Client: A loop asparagine of the target sits against the CDR2 of my nanobody. The target is a helix-turn-helix transcriptional regulator from Actinomycetes.

Target: MEALATEWRIRTRNRSAAGVRELLGLLSDQGFAWRDLARMIGVSVPAIQKWRRGEKASGENRLKLAGLVAAIDLIAAQFQIQDIESWFEMPLLDGAPVTPIDLWSDNQAFLVLEFASGHLDPETALGRFDPTWRETYDSQFATVRGQDGYLSIRPKGQQ

Starting nanobody: QVQLVESGGGLVQVGGSLRLSCVVSGSISEILSMGWYRQAPGKRREMVADINMLDLTKYAGSVKGRFTISRDNAKKTSYLQMNNVKPEDTGVYYCRLLSGDTYWGQGTQVTVSS

Computed backbone of the complex, before any changes:
């Protein structure tokens, strides 16, 4: 975690030299929807569109964009994840609809990076994010093994 | 042993202000983020505010513009300034620390009365 934090800090500083339009272009090229980017940065979609048209972002918002691009760069360079945008949309664990977008949106870049590294299992990542996640999600659904051996999720009233 | 101790909770009138503090004791590695979460009865724990090692902040939409998170690394302390509080702000507020692992405080009750 400390090594990932140092790497992310350095990469973020390097990316912060880029303008906001360039940073948004890189994220759009990865396939991120503007609504998801707005949520991850903590701004409105209209704010994103103004930046696309050439308006300057605040230094803090530009640094947030640089940090997200830097995280994607780190993931691409060091971890074996293809289609990083699709990975950001996938739940950490079946039955708990928490995604890397959700983690990032709650300012948890380091949980995203550690999970991407493969060193953090999904239940531990969820527990670090929300220690009550089992009560929140397991109380509404049950995991069942189907005839094909795959796990599936049912509301508790339909086991 | 790492411990997080919240203080500053209590009863506050609608429109009033409170300041929560969270002091970290024990030996910790680099502080990666400090945050405040809240939980109302029957609801999930939700993020209220977080500040990371780059001093970048995030807020829940329901508190943006009213609450401010800050930290003092020398004192290993985070603060949540709660202004213009509303009834929906009632709940138990938990301090969260990410430093090698994730640590949680025991919680402090905030009750907003009309």
């Amino acid at each position: 975690m400390e090594a990932l934090a140092t790497e992310w800090r350095i990469r973020t500083r390097n990316r912060s030299a880029a303008g906001v339009r360039e940073l948004l272009g890189l994220l759009s090229d990865q396939g991120f929807a503007w609504r998801d980017l707005a949520r991850m940065i903590g701004v409105s979609v209209p704010a994103i569109q103004k930046w696309r048209r050439g308006e300057k972002a605040s230094g803090e918002n530009r640094l947030k964009l640089a940090g997200l691009v830097a995280a994607i760069d780190l993931i691409a360079a060091q971890f074996q994840i293809q289609d990083i945008e699709s990975w950001f949309e996938m739940p950490l664990l079946d039955g708990a609809p928490v995604t890397p977008i959700d983690l990032w949106s709650d300012n948890q870049a380091f949980l995203v990076l550690e999970f991407a590294s493969g060193h953090l299992d999904p239940e531990t990542a969820l527990g670090r994010f929300d220690p009550t996640w089992r009560e929140t999600y397991d109380s509404q659904f049950a995991t069942v093994r189907g005839q094909d051996g795959y796990l599936s999720i049912r509301p508790k009233g339909q086991q | 042993q790492v411990q997080l101790v919240e203080s500053g909770g209590g009863l506050v009138q609608v429109g009033g202000s409170l300041r929560l503090s969270c002091v970290v004791s024990g030996s910790i590695s680099e502080i990666l983020s400090m945050g405040w979460y809240r939980q109302a009865p029957g609801k999930r724990r939700e993020m209220v505010a977080d500040i990371n090692m780059l001093d970048l902040t995030k807020y829940a939409g329901s508190v943006k513009g009213r609450f401010t998170i800050s930290r003092d690394n020398a004192k290993k302390t985070s603060y949540l300034q709660m202004n213009n509080v509303k009834p929906e702000d009632t709940g138990v507020y938990y301090c969260r620390l990410l430093s090698g692992d994730t640590y949680w405080g025991q919680g402090t009750q905030v009750t907003v009365s009309s």

Consultant: That asparagine is N107, in a mostly helical site. Numbering is sequential along each chain, not an antibody scheme. All structures and outcomes here are computed predictions, not assay measurements.

Client: Every swap is on the nanobody, and each trial is compared with the working design, the best so far. What about S29→H + N52→Y?

Consultant: S29 in CDR1 hydrogen-bonds to target E2, and N52 in CDR2 grazes target W8 and N107. The variant is a far poorer predicted binder, with no reliable pose. Either ring might crowd the interface.

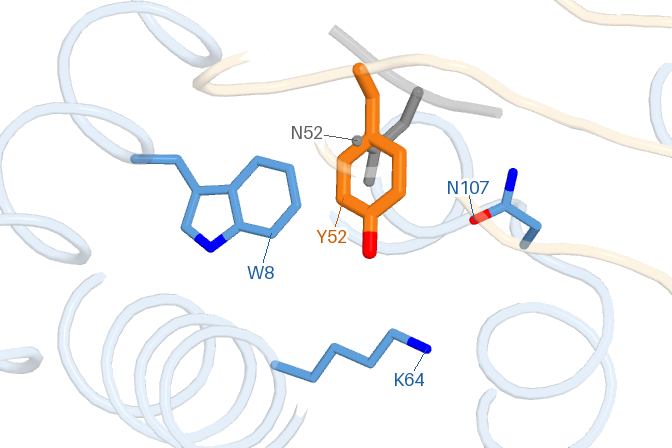
N52→Y near target W8, K64 and N107, with the old side chain gray, the new orange and the target blue. Dashes in these pictures mark polar contacts in a single prediction; some don't hold up in repeat predictions, and the text doesn't count them.

Client: And M53→F?

Consultant: M53 in CDR2 rests on target A5, R9 and F110. By the score, phenylalanine is far inferior. The pose becomes uncertain, perhaps because a rigid ring cannot follow this surface as methionine does.

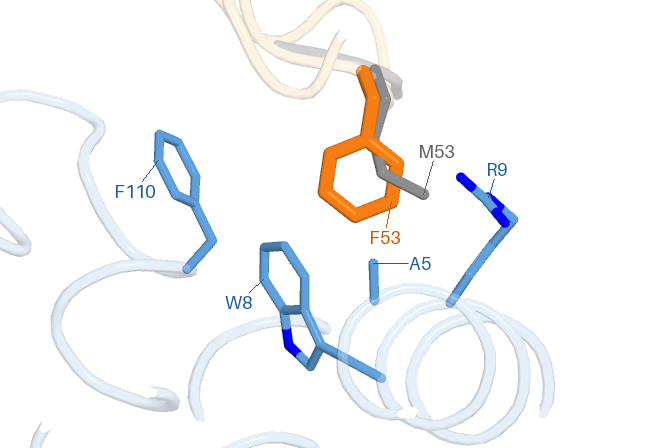
M53→F beside target A5, W8, R9 and F110.

Client: How does S33→R + L98→F fare?

Consultant: S33 in CDR1 skims target Q108, while L98 in CDR3 lies against target M1 and F110. This is a much poorer predicted binder, without a dependable pose. Both swaps add bulk, and either could be responsible.

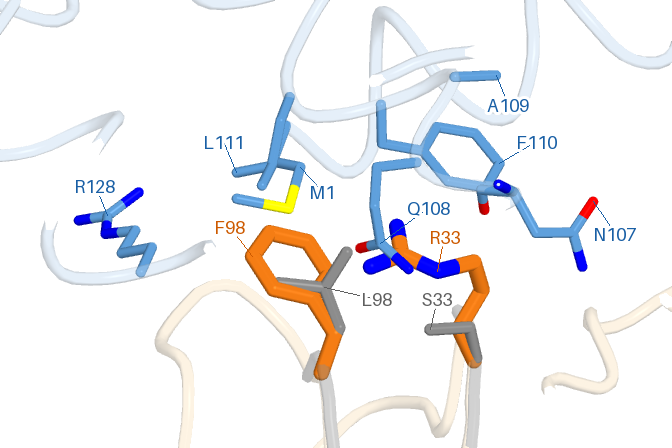
S33→R + L98→F laid onto the earlier pose, near target Q108, F110 and L111.

Client: What of S33→H + L54→V?

Consultant: S33 borders target Q108, and L54 in CDR2 covers target W8, R9 and T12. The pair is greatly inferior by the score and has no convincing placement. Valine may be too short, or histidine too large.

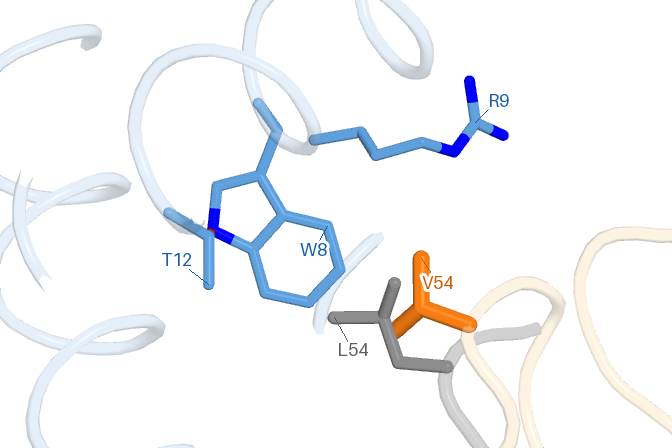
L54→V beside target W8, R9 and T12.

Client: And G100→Q + T102→V?

Consultant: In CDR3, G100 brushes target M1 and R128, and T102 leans on R128. The result is a better predicted binder and becomes the working design. Q100 finds no lasting contact, while V102 stays on R128, whose aliphatic stem may prefer a methyl to a hydroxyl. Binder K58 loses its contacts with target M40 and I41.

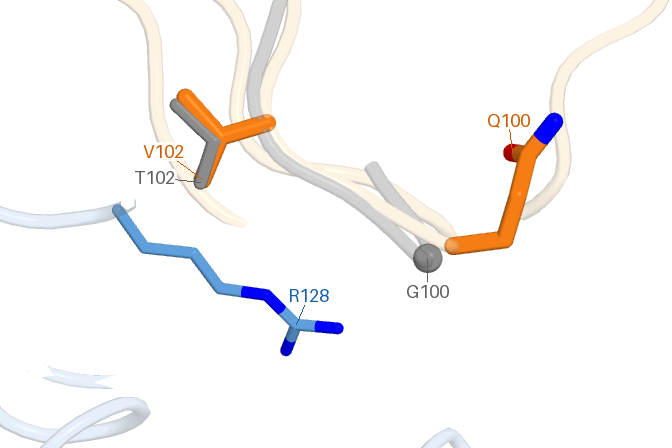
G100→Q + T102→V near target R128.

Client: What happens with L54→F + K58→H?

Consultant: L54 lies on the target's W8, R9 and T12. K58, also in CDR2, hydrogen-bonds to the backbone of target R39 and S105 and touches G42 and N107. The variant is far inferior by the score, its pose unresolved. Histidine may lack lysine's reach, though the phenylalanine could also interfere.

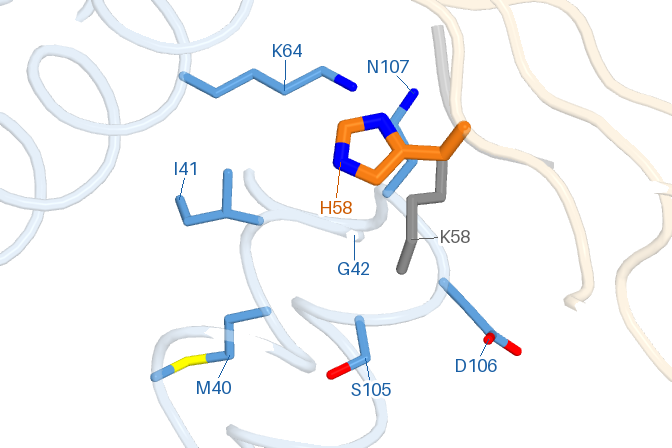
K58→H near target M40, G42, S105 and N107.

Client: And M53→Y + K58→T?

Consultant: M53 now meets target A5 and R9, and K58 holds the same backbone sites. Together the swaps give a far poorer predicted binder, with no trustworthy pose. A ring at 53 is already suspect, and threonine is probably too short to replace lysine.

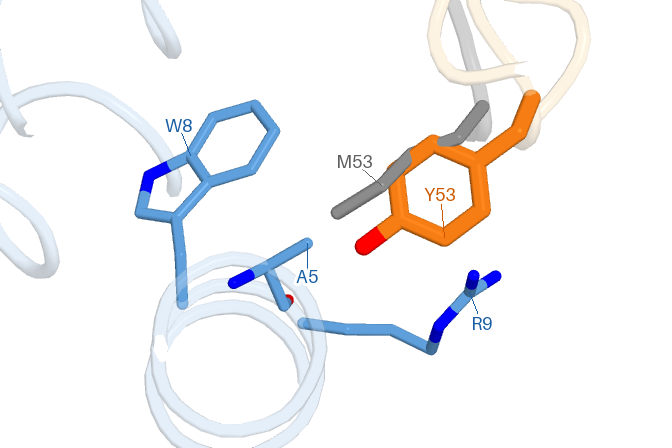
M53→Y laid onto the earlier pose, beside target A5, W8 and R9.

Client: What does L56→M do?

Consultant: L56 in CDR2 sits against target L63 and K64, and its backbone bonds to N107. Methionine is superior by the score and joins the working design. It keeps those contacts and adds target W8, suggesting that a longer, flexible chain fills this hydrophobic patch better.

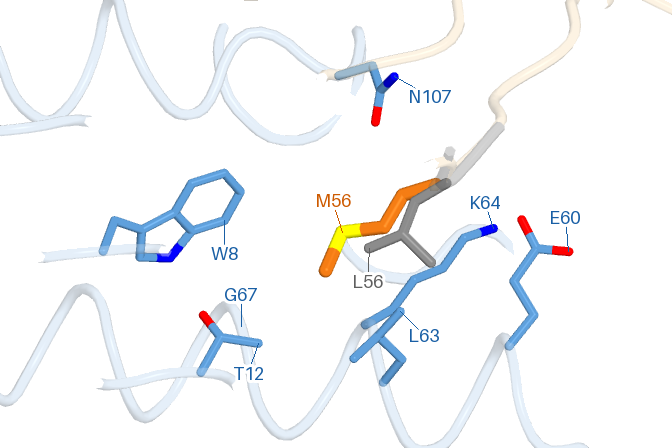
L56→M among target W8, L63, K64 and N107.

Client: How about K58→L + V102→D?

Consultant: K58 bonds to the backbone of target S105 and touches N107, while V102 rests on target R128. A much poorer predicted binder results, with no credible pose. Leucine has no side-chain hydrogen-bond donor, and aspartate replaces a nonpolar contact; either might matter.

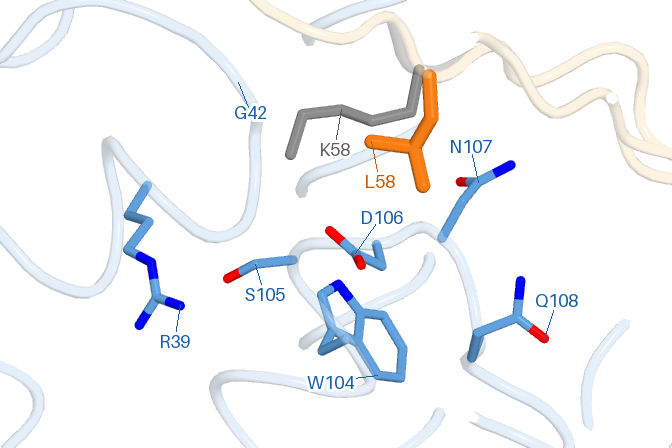
K58→L laid onto the earlier pose, near target R39, S105 and N107.

Client: And S29→N + R96→F?

Consultant: S29 now only grazes target E2. R96 in CDR3 hydrogen-bonds to target Q108 and the R128 backbone. By the score, this variant is inferior. N29 remains marginal, and F96 lies against target Q108 and F129. Binder S33 and D50 gain bonds to Q108, but may not make up for the arginine's.

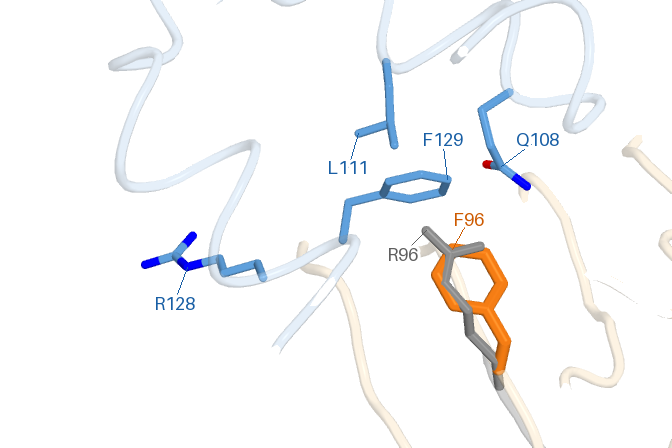
R96→F beside target Q108, R128 and F129.

Client: What about the reversion Q100→G?

Consultant: Q100 hardly reaches target R128. The score is essentially level, so the working design keeps glutamine. Glycine makes equally little contact, which suggests that V102 supplied the earlier gain.

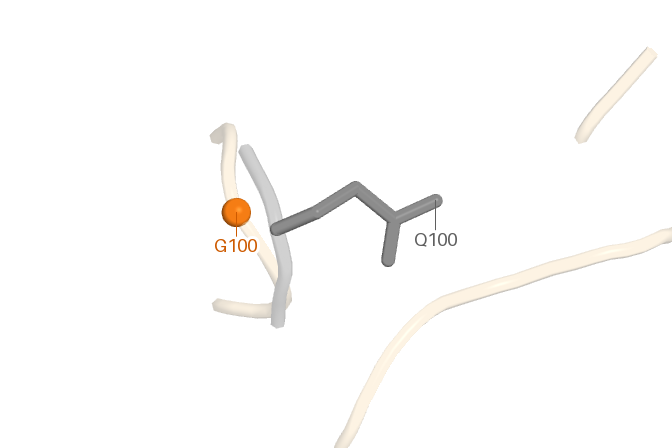
Q100→G, with no target residue close enough to draw.

Client: And N52→L + L98→Y?

Consultant: N52 brushes target W8 and N107, and L98 sits on target F110. This is a better predicted binder, and both swaps enter the working design. L52 settles against N107 and F110. Y98 spans target F110 and L111 and hydrogen-bonds to E114, while binder Y37 gains a bond to target Q108. Both swaps plausibly help by covering the hydrophobic surface around F110.

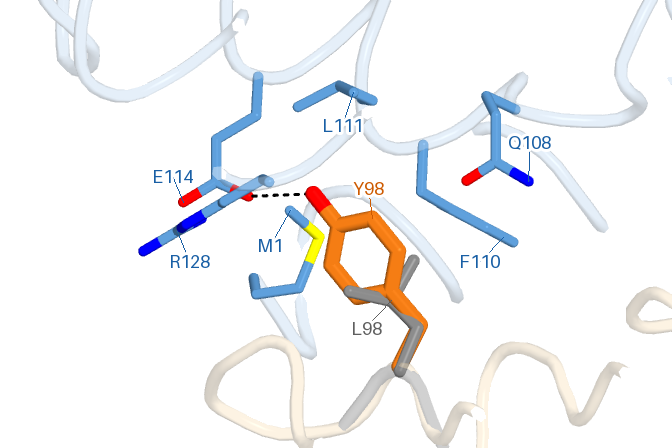
L98→Y beside target F110, L111 and E114.

Client: What comes of L52→N + V102→T?

Consultant: L52 contacts target N107 and F110, and V102 contacts target R128. Restoring the original residues is inferior by the score, so the working design stands. N52 loses F110, while T102 still meets R128. Nonpolar side chains seem preferable, though the two effects are not separated.

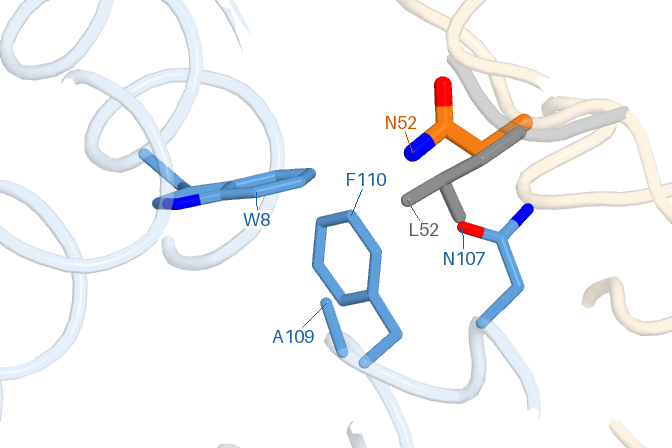
L52→N near target W8, N107 and F110.

Client: And D50→H + K58→S?

Consultant: D50 in CDR2 bonds to target N107 through both backbone and side chain. K58 bonds to the backbone of target R39, M40 and S105. The variant is a far poorer predicted binder. H50 merely touches N107, S58 bonds to target K64 and N107 instead, and binder E30 approaches the like-charged target E2. Losing both sets of original bonds probably unsettles the interface.

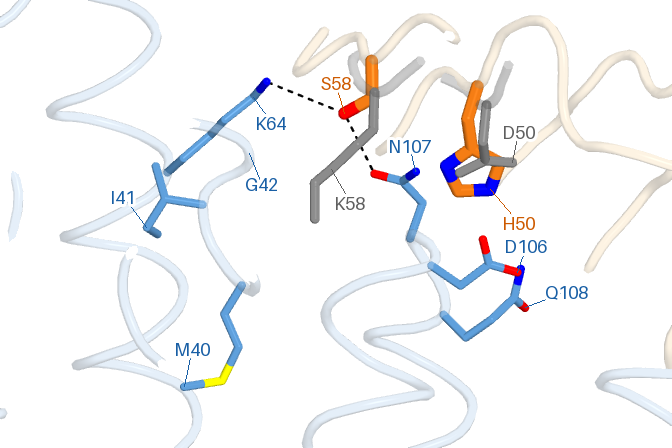
D50→H + K58→S near target M40, K64 and N107.

Client: How does T57→A fare?

Consultant: T57 in CDR2 bonds through its backbone to target E60 and K64, and through its hydroxyl to E60. Alanine is about as good a predicted binder, and threonine stays. Only the backbone bond to target K64 remains, so the E60 bonds appear dispensable.

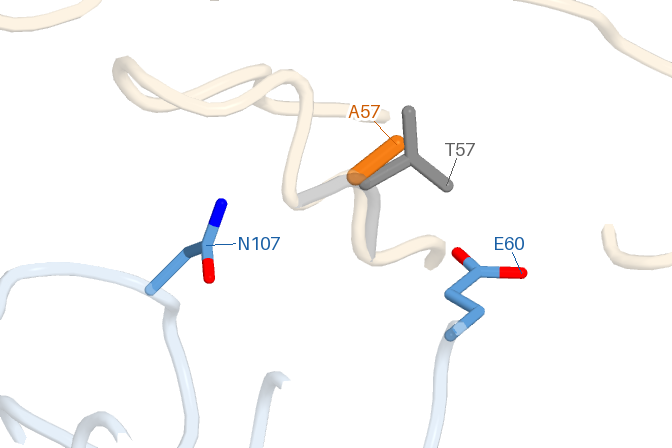
T57→A near target E60 and N107.

Client: And S29→F + Y98→H?

Consultant: S29 skims target E2, while Y98 covers target F110 and L111 and bonds to E114. The score marks this pair as far inferior. F29 has no stable partner, and H98 keeps only F110. Histidine's shorter reach is a likely cause, though F29 may contribute.

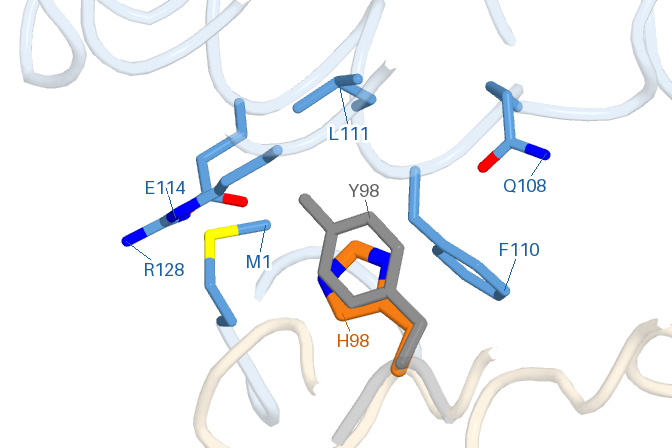
Y98→H beside target F110, L111 and E114.

Client: What about D101→W?

Consultant: D101 in CDR3 forms a salt bridge with target R128. Tryptophan makes a much poorer predicted binder, with no well-defined pose. The lost charge, the added bulk or both could explain it.

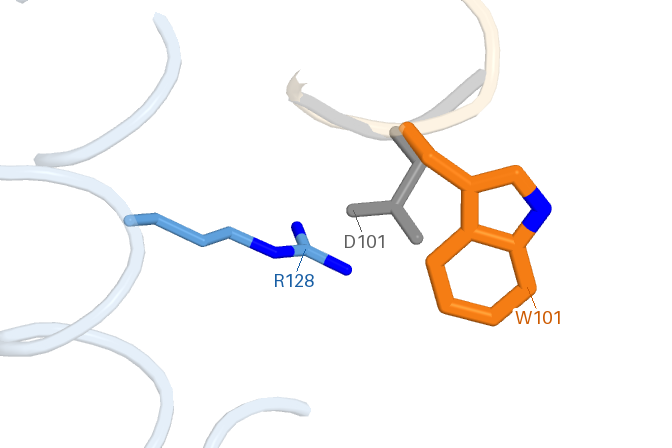
D101→W laid onto the earlier pose, near target R128.

Client: Which design is best overall?

Consultant: The one carrying N52→L + L56→M + L98→Y + G100→Q + T102→V. It is a far better predicted binder than the start, with a confidently modelled interface.

Final nanobody: QVQLVESGGGLVQVGGSLRLSCVVSGSISEILSMGWYRQAPGKRREMVADILMLDMTKYAGSVKGRFTISRDNAKKTSYLQMNNVKPEDTGVYYCRLYSQDVYWGQGTQVTVSS

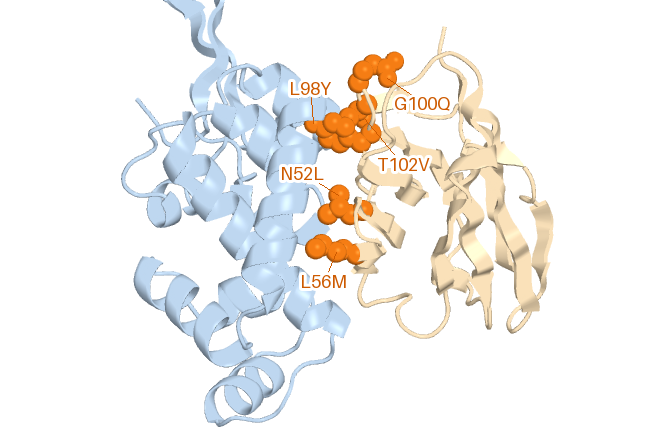
The final complex, target pale blue and binder pale orange, with side chains that differ from the start as orange spheres.

Client: What does this target want from a binder?

Consultant: The predictions favor nonpolar cover in CDR2: flexible methionines at 53 and 56 against the target's helices, with leucines at 52 and 54. In CDR3 they favor Y98 across target F110, L111 and E114, and V102 on target R128.

They also favor keeping the binder's charged anchors: D50 on target N107, K58 on the target backbone, R96 on target Q108 and R128, and D101 paired with R128. The evidence is most direct for D101, since the others change only in paired swaps.

Positions 57 and 100 tolerate smaller residues. The predictions argue against rings at 53, tryptophan at 101 and, less certainly, bulk at 33 or any shortening of K58.